# Reading the interface of a minibinder against a Bacillus Xre-family repressor

The target was the skin element transcriptional repressor of the yqaF-yqaN operon, an Xre-family protein from Bacillus, and the sequence used may represent one domain of it. The binding site lay toward its C-terminal end, where helices and loops presented a hydrophobic surface bordered by acidic residues and a lysine-rich tail.

Target sequence: MFPDNLKKIRKEKKLTQQYMADKLGISRPAYTAYELGKREPDHNTLIAISNILDVSIDFLLKGRNSIDEQTSRILNDPETLIASRDGEITEEEARELLELILKKGFGKKD

The starting design was a helical minibinder of 84 residues: SMSDEEFATLILKYVLIASRKGTSLKLREAMLAELEREAPNHPDFQEVFEKVAKFFKRLKDAGGDNVSKKGIKKAFRQLVRDLQ

Every structure and outcome described here was predicted by computation, and none was measured. In the starting model, binder helix 1 crossed target residues including I74, A83 and L97, helix 3 lay near target I101 and K104, and helix 4 ran from target E88 to L100. Each mutant carried one or two changes to the binder and was compared with the current lead, the best design up to that point.

## 1. L79K

Binder L79, in helix 4, rested against target L97. Replacing it with lysine made the modelled interaction far weaker, and the starting design remained the current lead. The mutant could not be placed on the target with confidence. A likely cause was the cost of pulling a charged group out of water and into a hydrophobic contact.

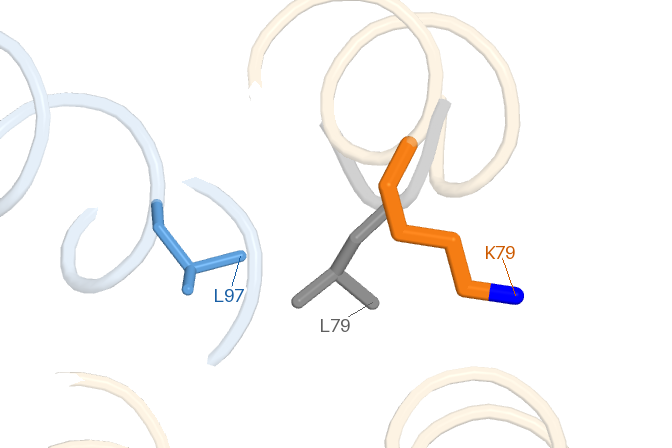
L79K beside target L97, with the old side chain in gray, the new one in orange and the target in blue. The close-ups each come from a single predicted structure, whose polar contacts are dashed; the text goes by what most predictions agree on, which may be fewer bonds.

## 2. F76Y

The ring of binder F76, also in helix 4, touched target I89, E93 and L97. With tyrosine there, the mutant scored level with the current lead and was not kept. Y76 held the same contacts and added a hydrogen bond to the backbone of target E93. That bond may only have repaid the hydroxyl's lost bonds to water.

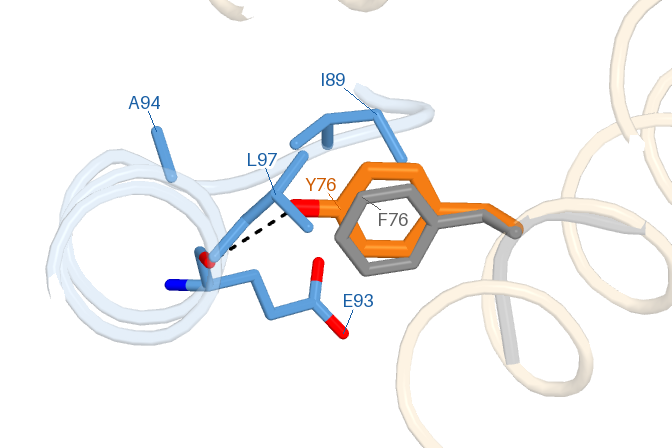
F76Y with target I89, E93, A94 and L97, the old binder overlaid on the new pose.

## 3. L12H

Histidine replaced binder L12, which sat in helix 1 against target T80, L97 and L98. The modelled interaction was essentially unchanged, so leucine stayed. The pose shifted: H12 hydrogen-bonded to the backbone of target A94 and touched L97, L98 and I101, while binder K13 lost target E79 and binder L16 lost target I89. The gains and losses apparently balanced.

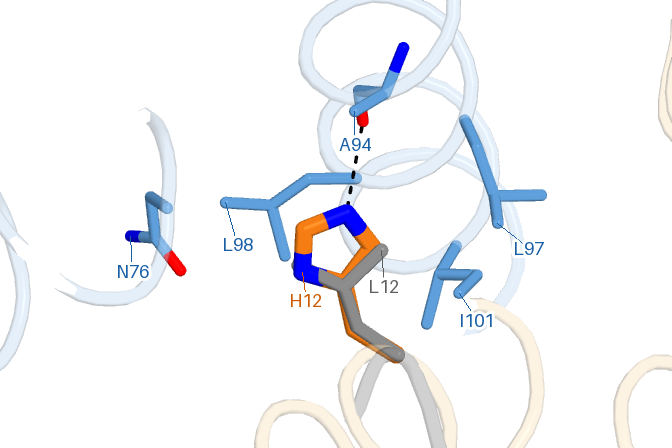
L12H among target A94, L97, L98 and I101, with the old binder superimposed on the new pose.

## 4. D44A

Binder D44, in helix 3, formed a salt bridge with target K109. Trimming it to alanine made no appreciable difference, and the current lead stood. A44 gave up the bridge and touched target G105 instead, suggesting that the charge pair had contributed little.

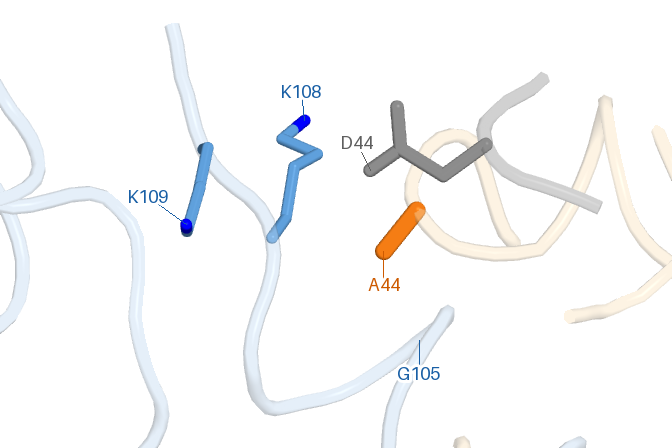
D44A near target G105, K108 and K109.

## 5. T9A and D44I

This mutant changed binder T9, which touched target I74 from helix 1, and binder D44, the partner of target K109. It scored above the starting design and became the current lead. A9 still met target I74, while I44 lay against target G105 and F106. Isoleucine may have supplied hydrophobic surface that alanine at 44 could not, or A9 may have steadied its helix. Neither change was tried alone, so the credit belonged to the pair.

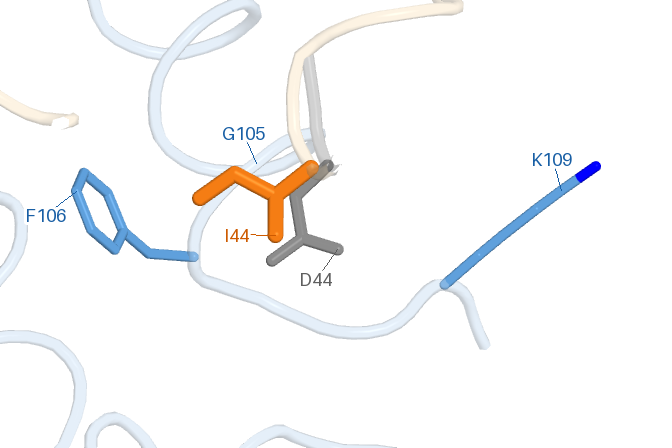
D44I with target G105, F106 and K109.

## 6. L83F

Near the end of helix 4, binder L83 contacted target L100. Phenylalanine there scored about the same as the current lead and was set aside. The ring reached target L97, L100, I101 and K104, but binder L12 and V15 both lost target L97. The larger side chain seemed to redistribute the packing without improving it.

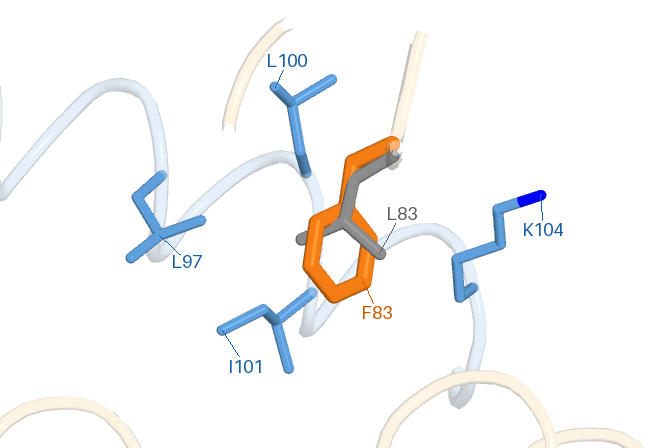
L83F alongside target L97, L100, I101 and K104.

## 7. V80N

Binder V80, in helix 4, leaned on target E96 and was changed to asparagine. The modelled interaction held steady, and valine was retained. N80 touched target L100, which binder Q84 no longer reached. Tolerance of a polar residue suggested that position 80 was not an essential hydrophobic anchor.

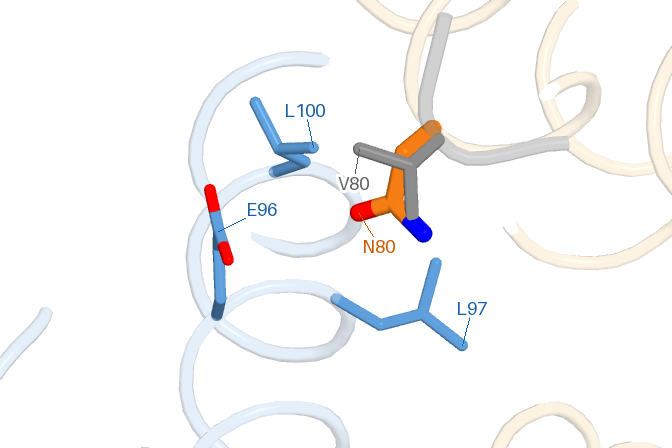
V80N near target E96, L97 and L100.

## 8. L12R and K73R

Arginine replaced both binder L12, then against target L97 and L98, and binder K73 in helix 4, which touched target E88, hydrogen-bonded to its backbone and paired with target E93. The mutant scored far below the current lead and was dropped. No reliable pose emerged. A charge forced among the target's leucines was a plausible cause, although this mutant alone could not separate the changes.

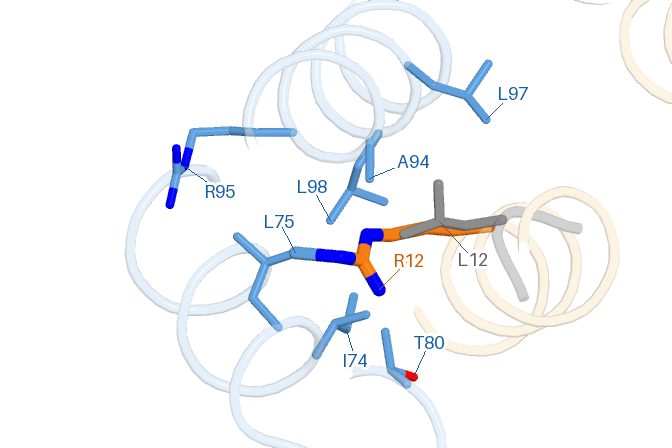
L12R with surrounding target residues, including T80, A94, L97 and L98.

## 9. Q84R

The binder's terminal residue, Q84, lay against target L100. Changing it to arginine left the modelled interaction much as it was, and the current lead stayed. R84 kept that contact and added a salt bridge to target E96. At a chain end, mobility and exposure to water probably limited the value of such a bridge.

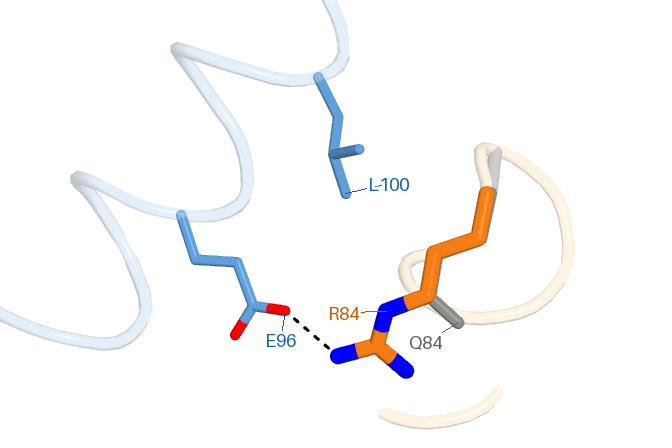
Q84R beside target E96 and L100.

## 10. F45D and L83E

Acidic residues replaced binder F45, which touched target I101, G105 and F106 from helix 3, and binder L83, the neighbour of target L100. The modelled interaction got weaker, and neither change was kept. D45 met only target G105, with a hydrogen bond between their backbones, and E83 found no lasting partner. Binder V48 also lost target I101. Reduced hydrophobic coverage was the likely cost, though each change's share was unknown.

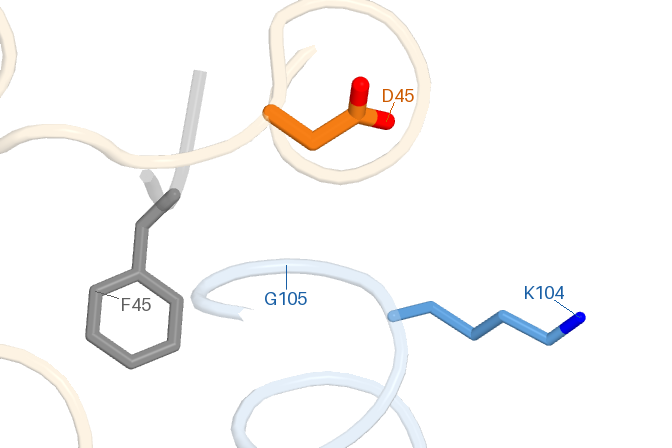
F45D by target K104 and G105, with the old binder overlaid on the new pose.

## 11. A9D and Q84N

Binder A9, against target I74, became aspartate, while binder Q84, against target L100, shortened to asparagine. The pair scored below the current lead and was discarded. Both contacts survived, but D9 now sat close to target D77. Repulsion between the acids offered a reasonable explanation, without excluding a contribution from Q84N.

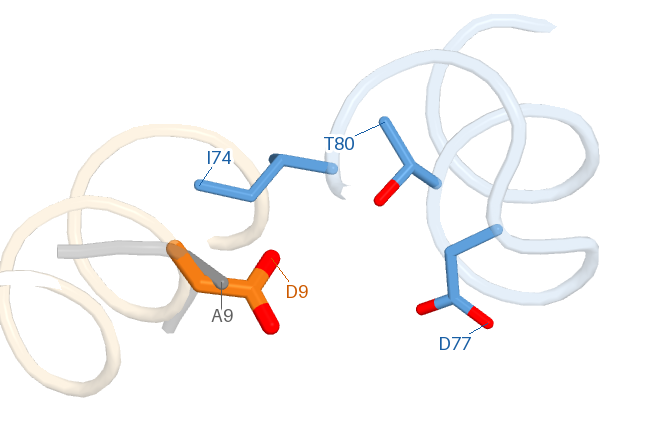
A9D near target I74, D77 and T80.

## 12. K73R

Here binder K73, the partner of target E88 and E93, became arginine on its own. The result was a tie with the current lead, which kept its lysine. Arginine preserved the hydrogen bond to the backbone of target E88 and the salt bridge to E93. This pointed to L12R as the main problem in mutant 8.

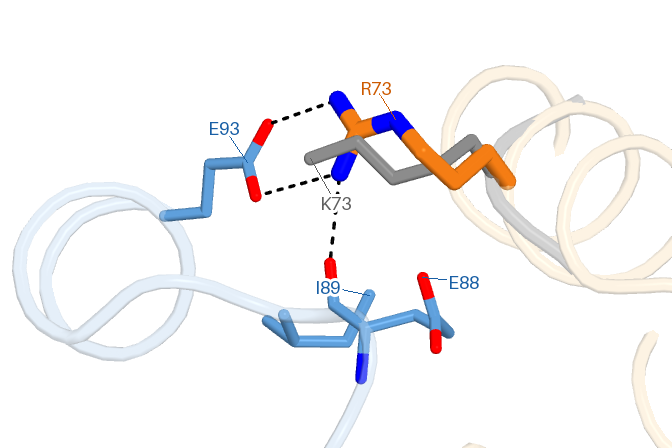
K73R with target E88, I89 and E93.

## 13. V48I and I72R

Binder V48, in helix 3, touched target I101 and K104, and binder I72, in helix 4, touched target E88. With both changed, the mutant scored on a par with the current lead and was not adopted. I48 kept the same partners, and R72 formed a salt bridge with target E88. Contacts along binder helix 1 also rearranged. The changes could each have been neutral, or could have offset one another.

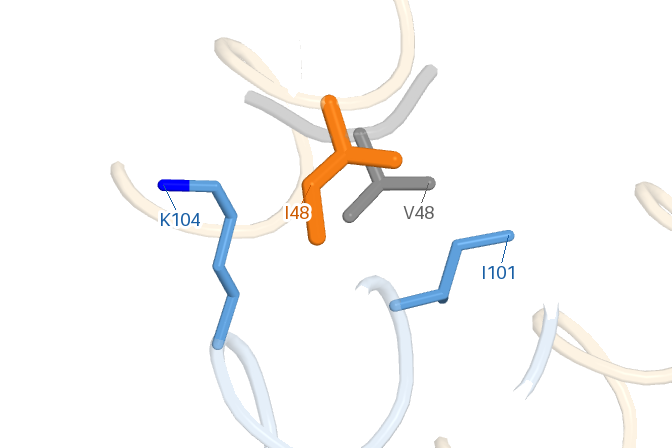
V48I beside target I101 and K104.

## 14. D4E and K73H

Glutamate replaced binder D4, which met target F106 from helix 1, and histidine replaced binder K73, which engaged target E88 and E93. The modelled interaction was neither stronger nor weaker, so the current lead stood. E4 lay near the like charge of target D110, while H73 hydrogen-bonded to target E93 and let go of E88. The lysine's contacts therefore looked replaceable, at least in this combination.

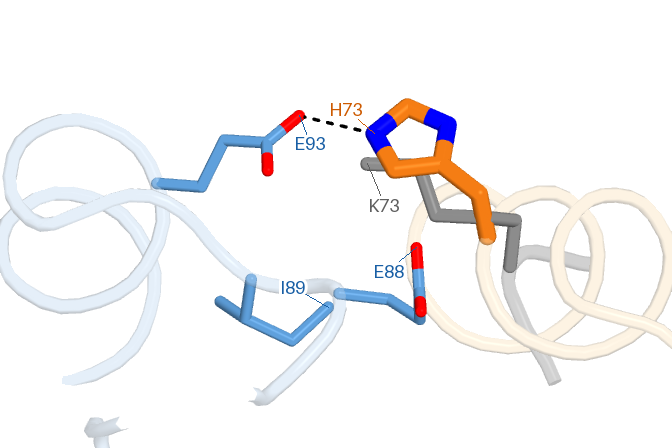
K73H near target E88, I89 and E93.

## 15. V48I

Binder V48, against target I101 and K104, now became isoleucine with no accompanying change. The modelled interaction got stronger, and this mutant became the current lead. I48 had the same partners, but binder D4 traded target F106 for a salt bridge with K108, and binder A8 and I11 reached target L102 and I101, respectively. Binder L12 lost target L97, and binder L16 lost target A94.

The extra carbon may have improved the fit of the helices. Mutant 13 had shown the same rearrangement without a gain, implying that I72R had cancelled the benefit despite its salt bridge.

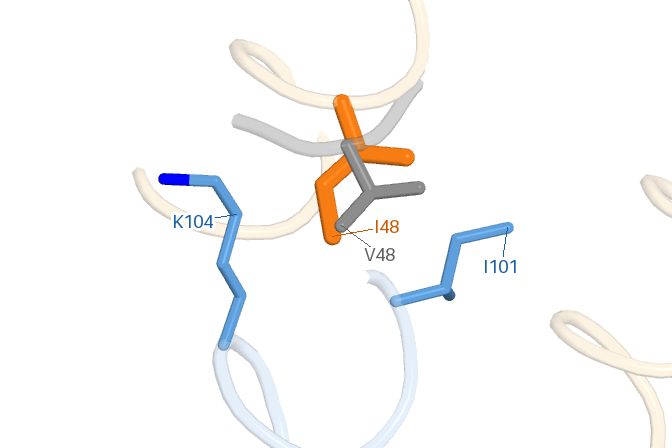
V48I with target I101 and K104.

## 16. R20M and F45V

Binder R20, in a loop, touched target A83 and hydrogen-bonded to the backbone of I82, A83 and R85. Binder F45 by then rested on target G105 and K108. Changing them to methionine and valine gave a mutant that scored below the current lead and was dropped. M20 touched target A83, D86 and G87 without those hydrogen bonds, and V45 met target F106. Losing the backbone bonds, the aromatic ring or both could have been responsible.

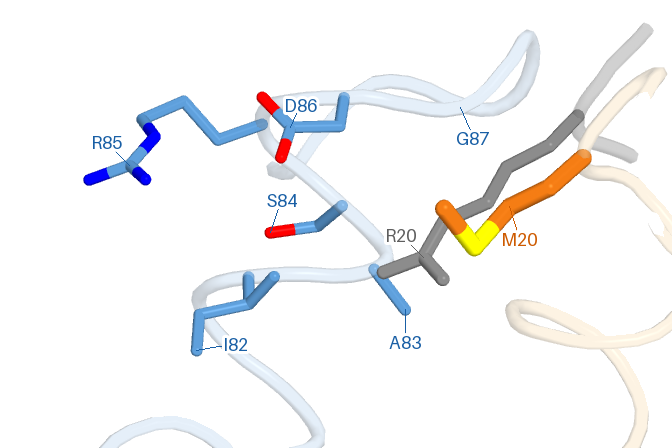
R20M along the target stretch from I82 to G87.

## 17. K13R

Binder K13, in helix 1, made a salt bridge with target E79. The arginine mutant scored above the current lead and took its place. R13 paired with both target D77 and E79, hydrogen-bonded to T80 and lay against E79, T80 and A83. Its broad guanidinium group probably suited this acidic patch because it could engage several partners at once.

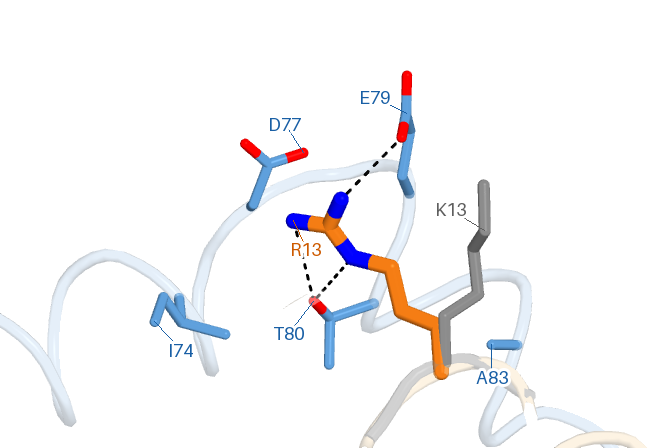
K13R among target I74, D77, E79, T80 and A83.

## 18. V80K

Lysine replaced binder V80, next to target E96. The modelled interaction showed no real change, and valine stayed. K80 formed a salt bridge with target E96 and touched L100, while other contacts came and went, including the loss of binder D4's bridge to target K108. As with asparagine, the position appeared permissive.

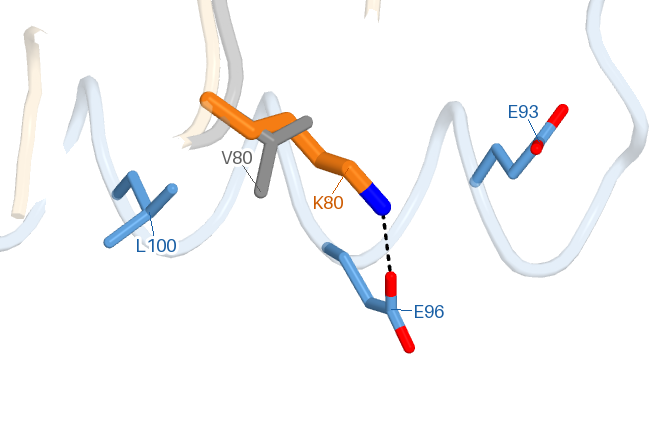
V80K near target E93, E96 and L100.

## 19. I44L

Binder I44, by then against target K104 and K108, was changed to its isomer leucine. The mutant scored about even with the current lead and was not carried forward. L44 kept both partners, with some exchange of contacts elsewhere, so the branching of this side chain seemed unimportant.

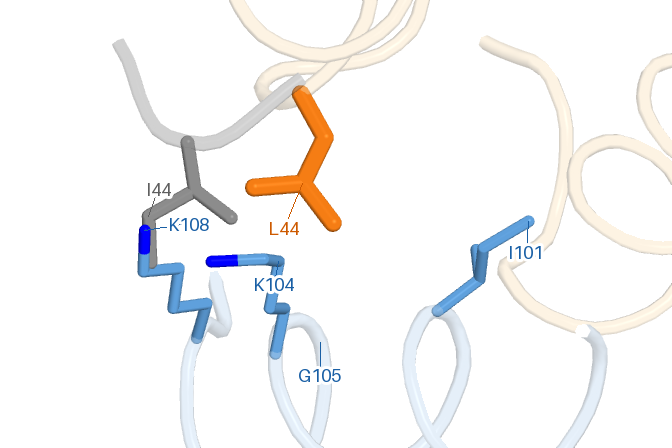
I44L with target I101, K104, G105 and K108.

## The best design and what the target wants

Mutant 17 was the best design overall. It carried T9A, K13R, D44I and V48I, scored far above the starting design and had a confidently predicted interface.

Final sequence: SMSDEEFAALILRYVLIASRKGTSLKLREAMLAELEREAPNHPIFQEIFEKVAKFFKRLKDAGGDNVSKKGIKKAFRQLVRDLQ

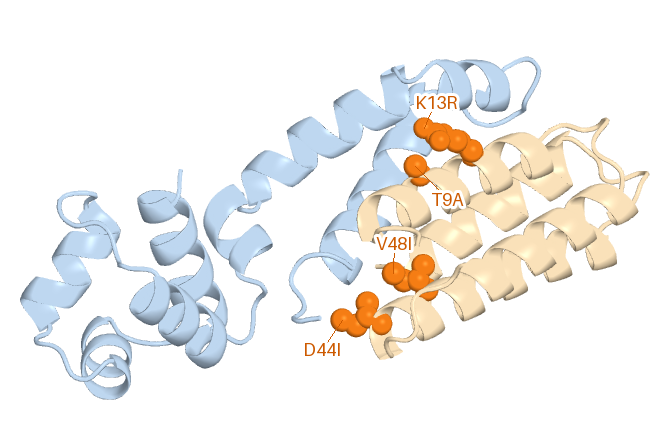
The whole final complex, with the target in pale blue, the binder in pale orange and side chains that differ from the start as orange spheres.

The predictions favored a hydrophobic centre, with binder L12, V15, L16, F76 and L79 covering target I89, A94, L97 and L98. Histidine at 12 and tyrosine at 76 were tolerated. The clearest single gains came from arginine at binder position 13, facing target D77 and E79, and isoleucine at 48, beside target K104. Alanine at binder position 9 and isoleucine at 44 helped as a pair, and leucine served equally at 44.

The predictions argued against charge in that centre, directly for lysine at binder position 79 and by inference for arginine at 12. They also favored keeping binder R20, F45, I72 and a hydrophobic residue at 83, and avoiding an acid at 9, although that evidence came from paired changes. Binder positions 73, 80 and 84 accepted other polar or charged side chains, but added salt bridges to target E96 brought no predicted gain.